# Designing a minibinder for RuvC, swap by swap

The target is the bacterial crossover junction endodeoxyribonuclease RuvC.

Target sequence: MRILGIDPGTATLGYGLVENGKMLDYGVITTDKVNSEEDRLLSIFRGLEEIMHKYNPDEVAVEKLFFSKNIKTAITVSQARGVSLLVAAKHGKKVFGYTPLQVKQGIASSGTATKKDVQFMVKMILGLDKIPKPDDAADALAIAIVHCNYRSNNIALEL

Starting binder: DEKERFKRFAKRMVKKFRKALKEYRELVKNGDFDEDDDKFVKDMEKFLDSMDSDDDDDDEGYNRRNLRRLYRGFVRLRQILRRLRERRRNQ

In silico complex, binder last:
Amino acid sequence: MRILGIDPGTATLGYGLVENGKMLDYGVITTDKVNSEEDRLLSIFRGLEEIMHKYNPDEVAVEKLFFSKNIKTAITVSQARGVSLLVAAKHGKKVFGYTPLQVKQGIASSGTATKKDVQFMVKMILGLDKIPKPDDAADALAIAIVHCNYRSNNIALEL
Amino acid sequence: DEKERFKRFAKRMVKKFRKALKEYRELVKNGDFDEDDDKFVKDMEKFLDSMDSDDDDDDEGYNRRNLRRLYRGFVRLRQILRRLRERRRNQ
Repeated sequence: MRILGIDPGTATLGYGLVENGKMLDYGVITTDKVNSEEDRLLSIFRGLEEIMHKYNPDEVAVEKLFFSKNIKTAITVSQARGVSLLVAAKHGKKVFGYTPLQVKQGIASSGTATKKDVQFMVKMILGLDKIPKPDDAADALAIAIVHCNYRSNNIALEL
Repeated sequence: DEKERFKRFAKRMVKKFRKALKEYRELVKNGDFDEDDDKFVKDMEKFLDSMDSDDDDDDEGYNRRNLRRLYRGFVRLRQILRRLRERRRNQ
């Protein structure tokens, strides 16, 4: 089973592909701050379309929104997440959501784990030589790994 | 220090794993267990004992290969526990 993990954002969207415990690919989609909001969302859409065509994942895992004091950040994350859901639906893929707490608990066995702890465990679990960079890509891989574990336990929550 | 971070993770994983093994033993104490699951659990108990010998000064048991084995073993043990908890609820 091939899983696409997504860490949504309008400036930078992280993605990671995992299949049978192996990393297939990871990276980010970045947008230009000088472009309009709608053109930045279009860039995210097109980048995700390319990933869907290239890898044709079986399922998509996205980080669940968590309430933030920064309303502007929450809005931009929600917009990027919305585009991600749209692309997945267009390709007939089921989408699953995981909270930051679920990711920390699933990857680092601790709800109080730091981002560095999570990224270290991504490297270890996937057998990588280096911690994936940038951080958004490592976070997306973590989301994909957690989905693999939850899917195996029959506790994955379809959005 | 990456070596110290690794060791802390490994020790935390062992602790959580031993807790889960205790729950497994409690759930199967009435003799109702799957032979393949029990073989896996016994193998993991031996692995943990050999790795976490009561001497904390030995770093040989805390390496990347063993941490990955702990992680994958823990995922499988959680699956076993979920099946056993569901079975008990249905009895």

Nothing here is measured in a lab: all structures and effects on binding are computed predictions.

## Round 1: glutamate 2 to glutamine, lysine 16 to leucine, valine 75 to alanine, arginine 78 to glutamate

What do these swaps in the binder's first and third helices do?

Result: Predicted binding is weaker, so the starting design remains the current lead. Neither version can be placed reliably on RuvC, so contacts offer no explanation.

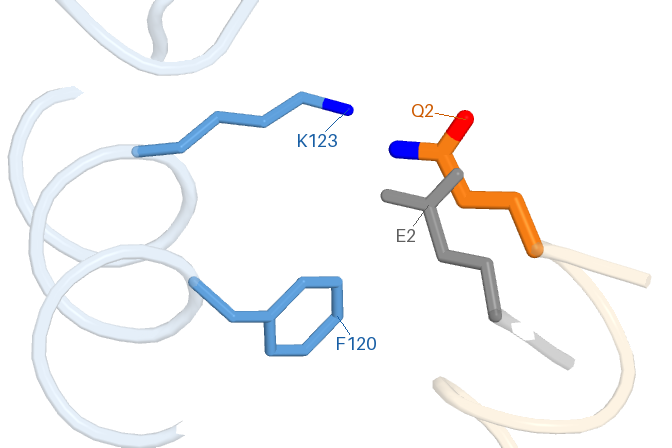
Glutamate 2 to glutamine near target Phe120 and Lys123, with the old side chain gray, the new one orange and target residues blue. In every panel, a dashed line is a polar contact in that particular model; the text goes by what most predictions agree on, which may be fewer bonds.

## Round 2: arginine 68 to glycine, arginine 78 to lysine, arginine 82 to serine

What if three arginines in the third helix are replaced?

Result: The predicted effect is negative, and the swaps are dropped. Glycine tends to destabilize helices, but without a dependable model of either complex, the cause stays open.

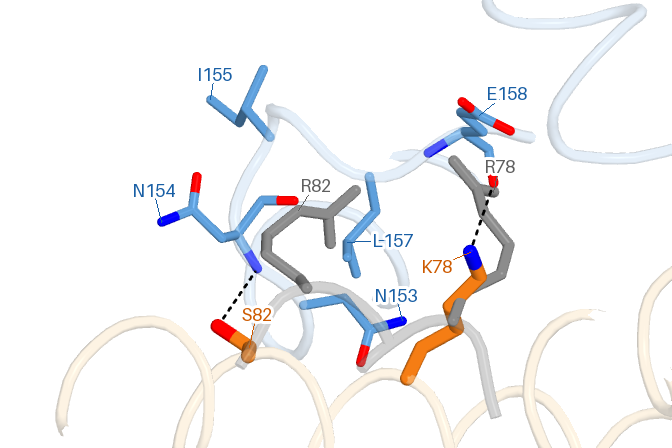
Arginine 78 to lysine and arginine 82 to serine, near target Asn153, Ile155 and Glu158.

## Round 3: phenylalanine 6 to isoleucine, glutamine 79 to asparagine

How do smaller side chains fare in the first and third helices?

Result: Predicted binding is much stronger, making this the current lead. The binder now has a well-defined position on RuvC. Its Ile6 rests against target Phe120 and Met124, while its Asn79 grazes target Asn149 and Asn153. Isoleucine plausibly suits that greasy patch, though either swap could drive the gain.

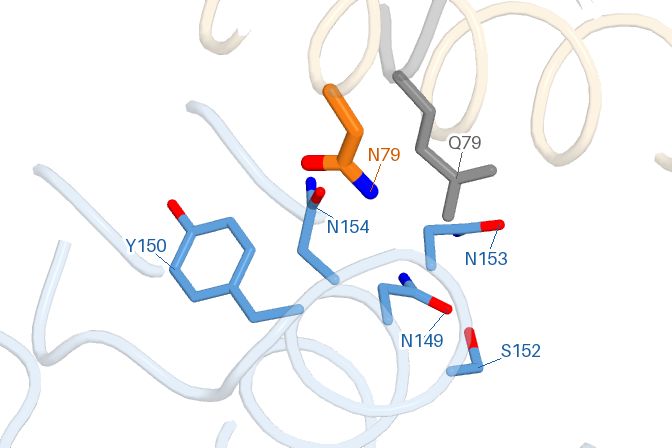
Glutamine 79 to asparagine, near target Asn149, Ser152 and Asn153.

## Round 4: arginine 5 to tryptophan, arginine 64 to lysine

What comes of trading arginines for a large ring and a different positive group?

Result: The pair weakens predicted binding and is discarded. Binder Trp5 contacts target Phe120 and Met121, but gives up Arg5's hydrogen bond to the target's Lys116 backbone, and a salt bridge to target Asp117 becomes a hydrogen bond. Binder Lys64 lacks Arg64's bond to the backbone of target Leu128. Any of these losses could matter.

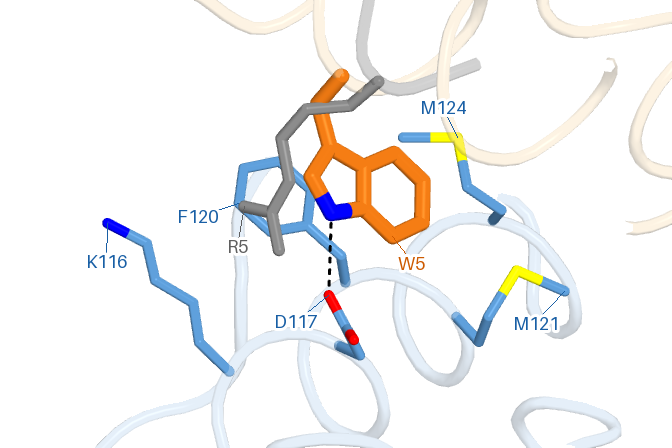
Arginine 5 to tryptophan, near target Lys116, Asp117 and Phe120.

## Round 5: arginine 5 to methionine, arginine 8 to lysine, methionine 13 to valine

How does the first helix take this trio?

Result: The predicted effect is positive, and all three carry forward. Binder Met5 sheds arginine's polar contacts but stays against target Phe120, while binder Lys8 takes over the salt bridge to target Asp117. Dividing the oily and charged jobs between two residues may help. Binder position 13 still only brushes target Ser109.

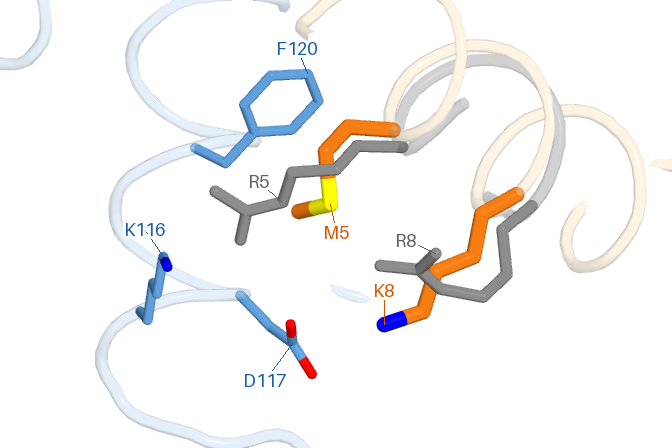
Arginine 5 to methionine and arginine 8 to lysine, near target Asp117 and Phe120.

## Round 6: arginine 64 to leucine, tyrosine 71 to asparagine

What happens with two shorter side chains in the third helix?

Result: Predicted binding is weaker than the current lead's. Binder Tyr71 lies against target Ile107 and Ile125, hydrogen bonding to target Asn149 and the Gly106 backbone. Asparagine forms other hydrogen bonds but loses that packing, and binder Leu64 cannot hydrogen bond to target Leu128. The binder also shifts, breaking its Lys8 salt bridge.

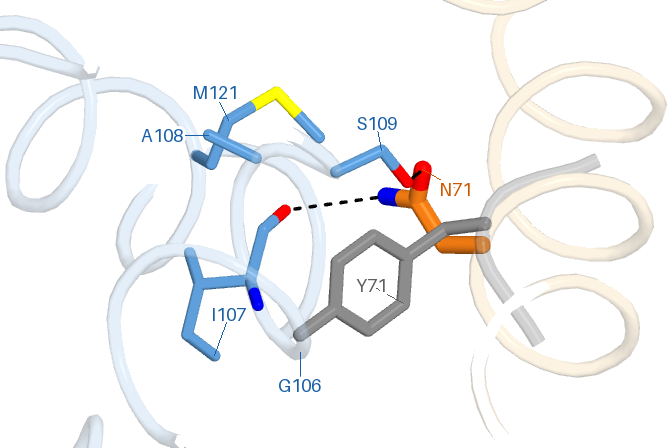
Tyrosine 71 to asparagine near target Gly106, Ile107 and Ser109, with the old binder overlaid on the new pose.

## Round 7: arginine 12 to glycine, arginine 68 to tyrosine, asparagine 79 to arginine

What follows when two arginines go and another arrives?

Result: The predicted effect is strongly negative, and the current lead stays. Binder Gly12 loses arginine's contacts with target Ala108 and Ser109. Binder Tyr68 and Arg79 touch target Ile125 and Asn153 respectively, but without their predecessors' hydrogen bonds. Losing a bond at all three sites may explain the drop.

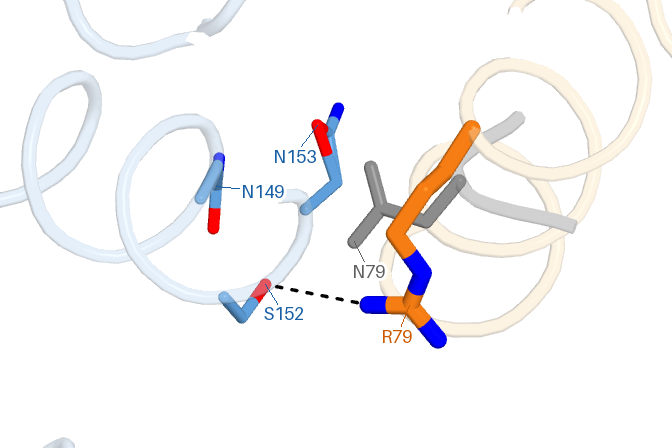
Asparagine 79 to arginine, near target Asn149, Ser152 and Asn153.

## Round 8: phenylalanine 9 to histidine

Does a smaller, more polar ring in the first helix change anything?

Result: Predicted binding strengthens, and His9 joins the current lead. Both rings sit against target Asp117, Phe120 and Met121, but binder Arg12 now gains a salt bridge to that aspartate. Histidine may be a better neighbor where a charge borders a hydrophobic patch.

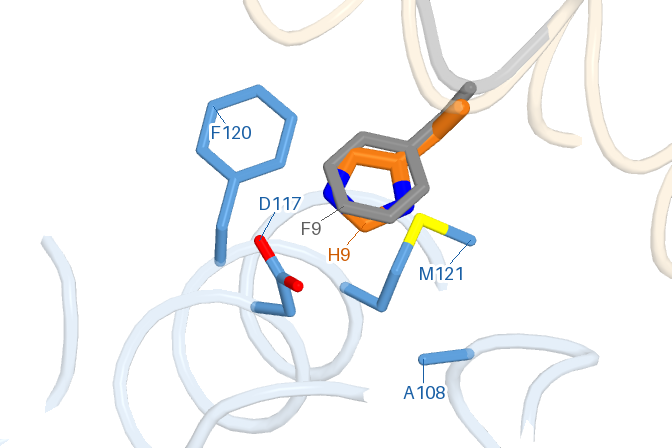
Phenylalanine 9 to histidine, near target Asp117, Phe120 and Met121.

## Round 9: histidine 9 to tyrosine, valine 75 to glutamine, arginine 82 to threonine

What about another ring there, alongside two third-helix swaps?

Result: Predicted binding falls sharply, so none is kept. Binder Tyr9 retains histidine's partners and adds a hydrogen bond to target Asp117, and binder Gln75 still meets target Asn149. Binder Thr82 loses most of arginine's contact with target Ile155, but the contacts do not clearly explain so large a fall.

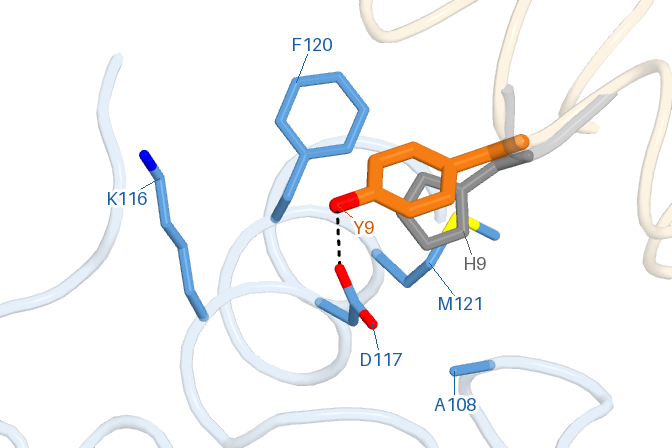
Histidine 9 to tyrosine, near target Asp117, Phe120 and Met121.

## Round 10: methionine 5 to alanine, arginine 64 to leucine, arginine 68 to phenylalanine, tyrosine 71 to arginine

How does the design respond to these four together?

Result: The predicted effect is large and negative, leaving the current lead in place. The variant has no reliable placement on RuvC. The replaced residues supplied packing against target Phe120, Met124 and Ile125, plus several hydrogen bonds to the target backbone, so no single swap can be blamed.

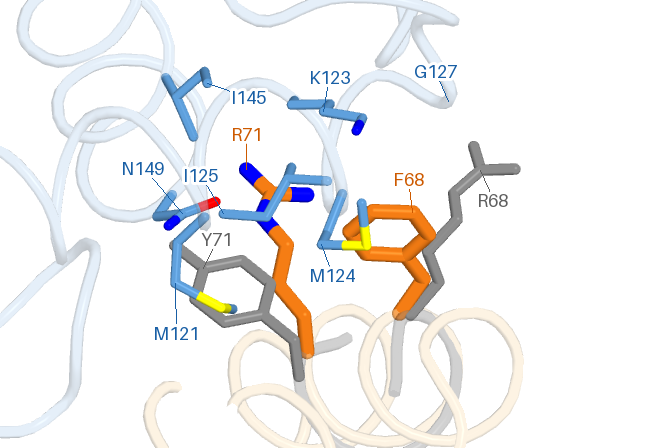
Tyrosine 71 to arginine and arginine 68 to phenylalanine near target Met124, Ile125 and Asn149, overlaid on the earlier pose.

## Round 11: glutamate 2 to tyrosine

What if an aromatic ring replaces an acid near the binder's start?

Result: Predicted binding is far weaker, and Glu2 stays. Tyrosine still contacts target Phe120 but cannot form glutamate's salt bridge with target Lys123. Binder Ile6 also loses its packing against target Met124. This lone swap suggests that the charge pair helps seat the first helix.

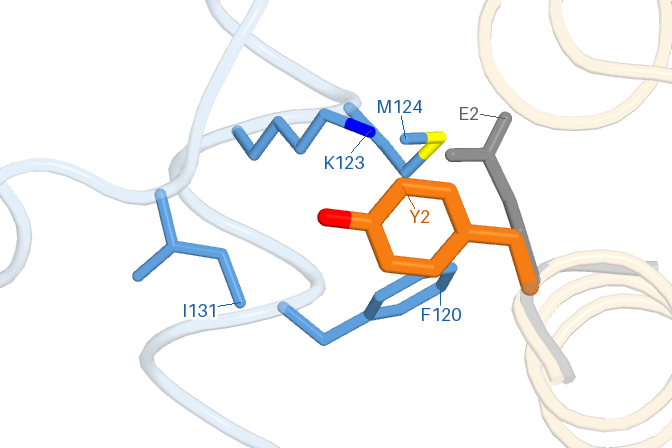
Glutamate 2 to tyrosine, near target Phe120, Lys123 and Met124.

## Round 12: isoleucine 6 to leucine, valine 13 to leucine, arginine 64 to leucine, valine 75 to threonine

Where do three leucines and a threonine take the design?

Result: Their predicted effect is negative, and they are set aside. Binder Leu6 only skims target Phe120 and leaves target Met124, while binder Leu64 again lacks the bond to target Leu128. Contacts at binder positions 13 and 75 hardly change. New contacts farther along the third helix apparently fail to compensate.

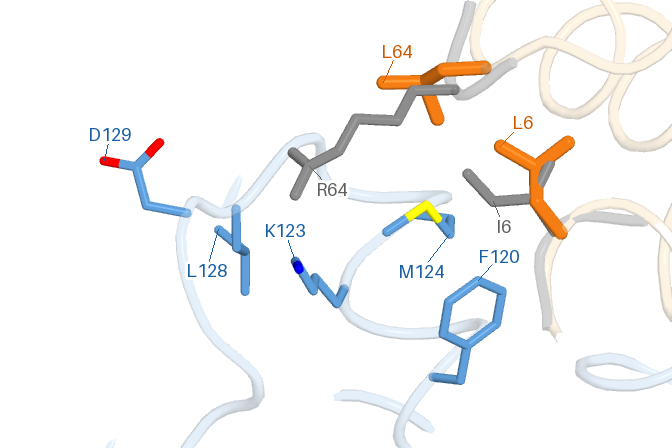
Arginine 64 to leucine and isoleucine 6 to leucine, near target Phe120, Met124 and Leu128.

## Round 13: tyrosine 71 to arginine

What does this third-helix swap do alone?

Result: It greatly weakens predicted binding, so Tyr71 remains. Arginine still bonds to the target backbone and touches target Met121 and Ile125, but loses the packing against target Ile107 and the bond to target Asn149. Binder Arg12 also lets go of target Ala108. This largely hydrophobic site seems to prefer a hydroxyl-tipped ring to a flexible, charged chain.

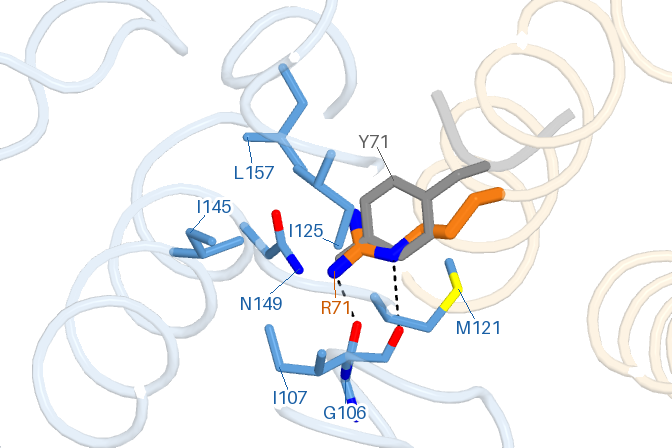
Tyrosine 71 to arginine, near target Ile107, Ile125 and Asn149.

## Round 14: methionine 5 to isoleucine, isoleucine 6 to tryptophan

How do added branching and bulk play out in the first helix?

Result: Predicted binding is much weaker, and both swaps are dropped. The old residues both lean on target Phe120, whereas the variant cannot be placed with confidence. Tryptophan may be too large here, though its effect is not isolated.

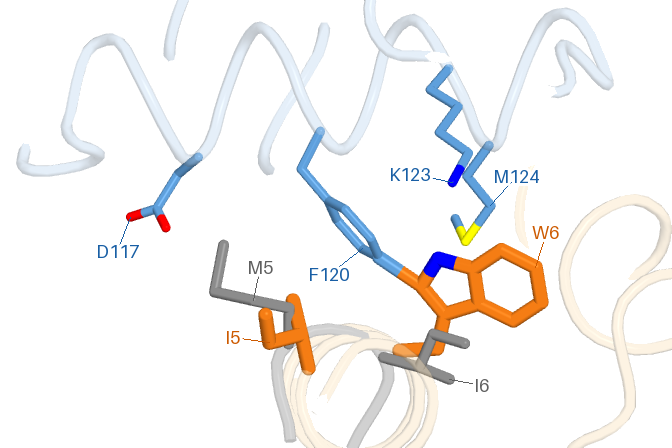
Isoleucine 6 to tryptophan and methionine 5 to isoleucine, near target Phe120 and Met124.

## Round 15: valine 14 to methionine, lysine 16 to glutamate, aspartate 38 to glutamate, arginine 83 to leucine

What do swaps spread over all three helices bring?

Result: The predicted effect is positive, and all four enter the current lead. Binder positions 14, 38 and 83 have no lasting target contact before or after, and Glu16 loses lysine's bond to target Ser109. Elsewhere, binder Arg72, Asn79 and Arg82 gain hydrogen bonds to the backbones of target Leu159, Asn149 and Tyr150 respectively, while binder Arg12 loses one to target Ala108. The benefit therefore looks indirect.

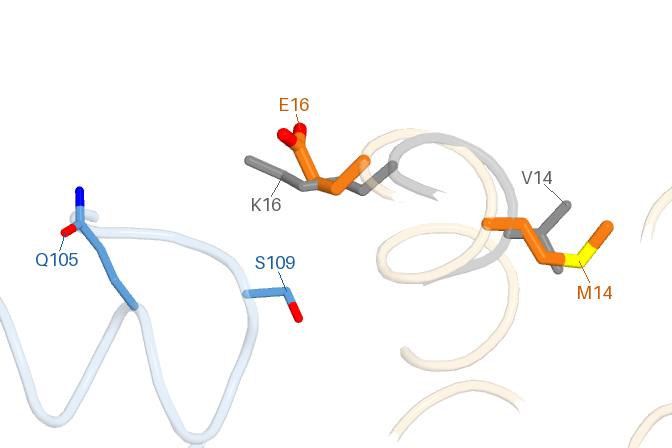
Lysine 16 to glutamate and valine 14 to methionine, with target Gln105 and Ser109.

## Round 16: arginine 12 to leucine, tyrosine 71 to leucine

How does leucine fare at these two positions?

Result: Predicted binding drops steeply, and the current lead holds. Binder Leu12 loses arginine's contacts, including the salt bridge to target Asp117. Of tyrosine's partners, binder Leu71 keeps only target Met121. The backbone bonds gained in the previous round vanish too.

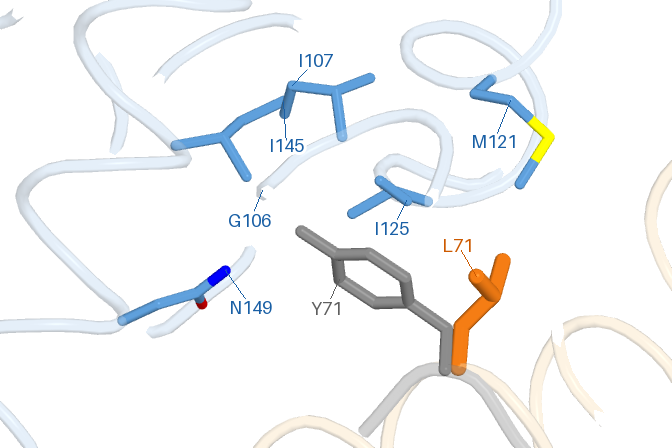
Tyrosine 71 to leucine, near target Ile107, Met121 and Asn149.

## Round 17: lysine 8 to phenylalanine, phenylalanine 74 to asparagine

What if the first helix gains a ring and the third gives one up?

Result: Predicted binding is essentially unchanged, and the swaps are not adopted. Binder Phe8 gives up the salt bridge to target Asp117, while binder position 74 remains at the fringe of target Ser109. That bridge may be dispensable because binder Arg12 pairs with the same aspartate.

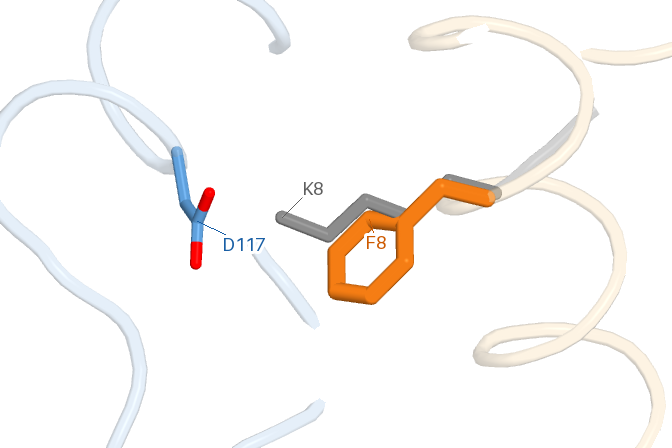
Lysine 8 to phenylalanine, near target Asp117.

## The final design

The best design overall comes from round 15 and carries the swaps of rounds 3, 5, 8 and 15. Its predicted binding is far stronger than the starting binder's, and its interface is modelled with confidence.

Final binder: DEKEMIKKHAKRVMKEFRKALKEYRELVKNGDFDEDDEKFVKDMEKFLDSMDSDDDDDDEGYNRRNLRRLYRGFVRLRNILRLLRERRRNQ

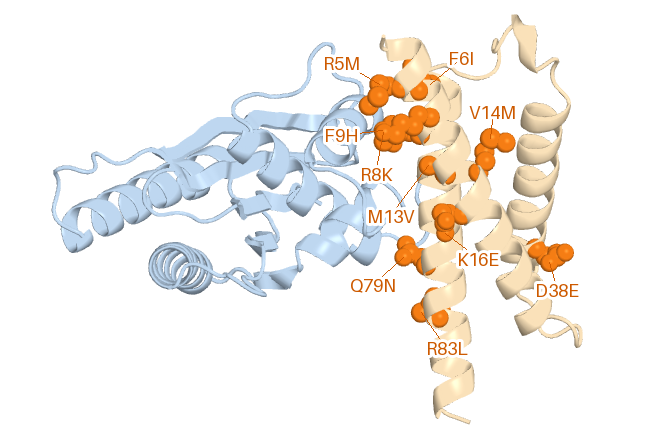
The final complex, with the target pale blue, the binder pale orange and side chains that differ from the start as orange spheres.

## What RuvC wants from a binder

On the binder's first helix, the predictions favor medium-sized hydrophobic residues, Met5 and Ile6, at the patch formed by target Phe120 and Met124. Complementary charges flank them: binder Glu2 for target Lys123, and binder Arg12 for target Asp117. At binder position 9, histidine is favored over phenylalanine.

On the third helix, they favor Tyr71, which combines packing against target Ile107, Met121 and Ile125 with hydrogen bonds. Binder Asn79 and the arginines at 64, 68, 72, 78 and 82 supply hydrogen bonds to the target backbone.

The clearest things to avoid, each predicted from a single swap, are tyrosine in place of binder Glu2 and arginine in place of binder Tyr71. Combined swaps also argue, less firmly, against smaller residues at binder position 71, a bulky ring at 6, and removing the binder's Arg12, Arg64 or Arg68.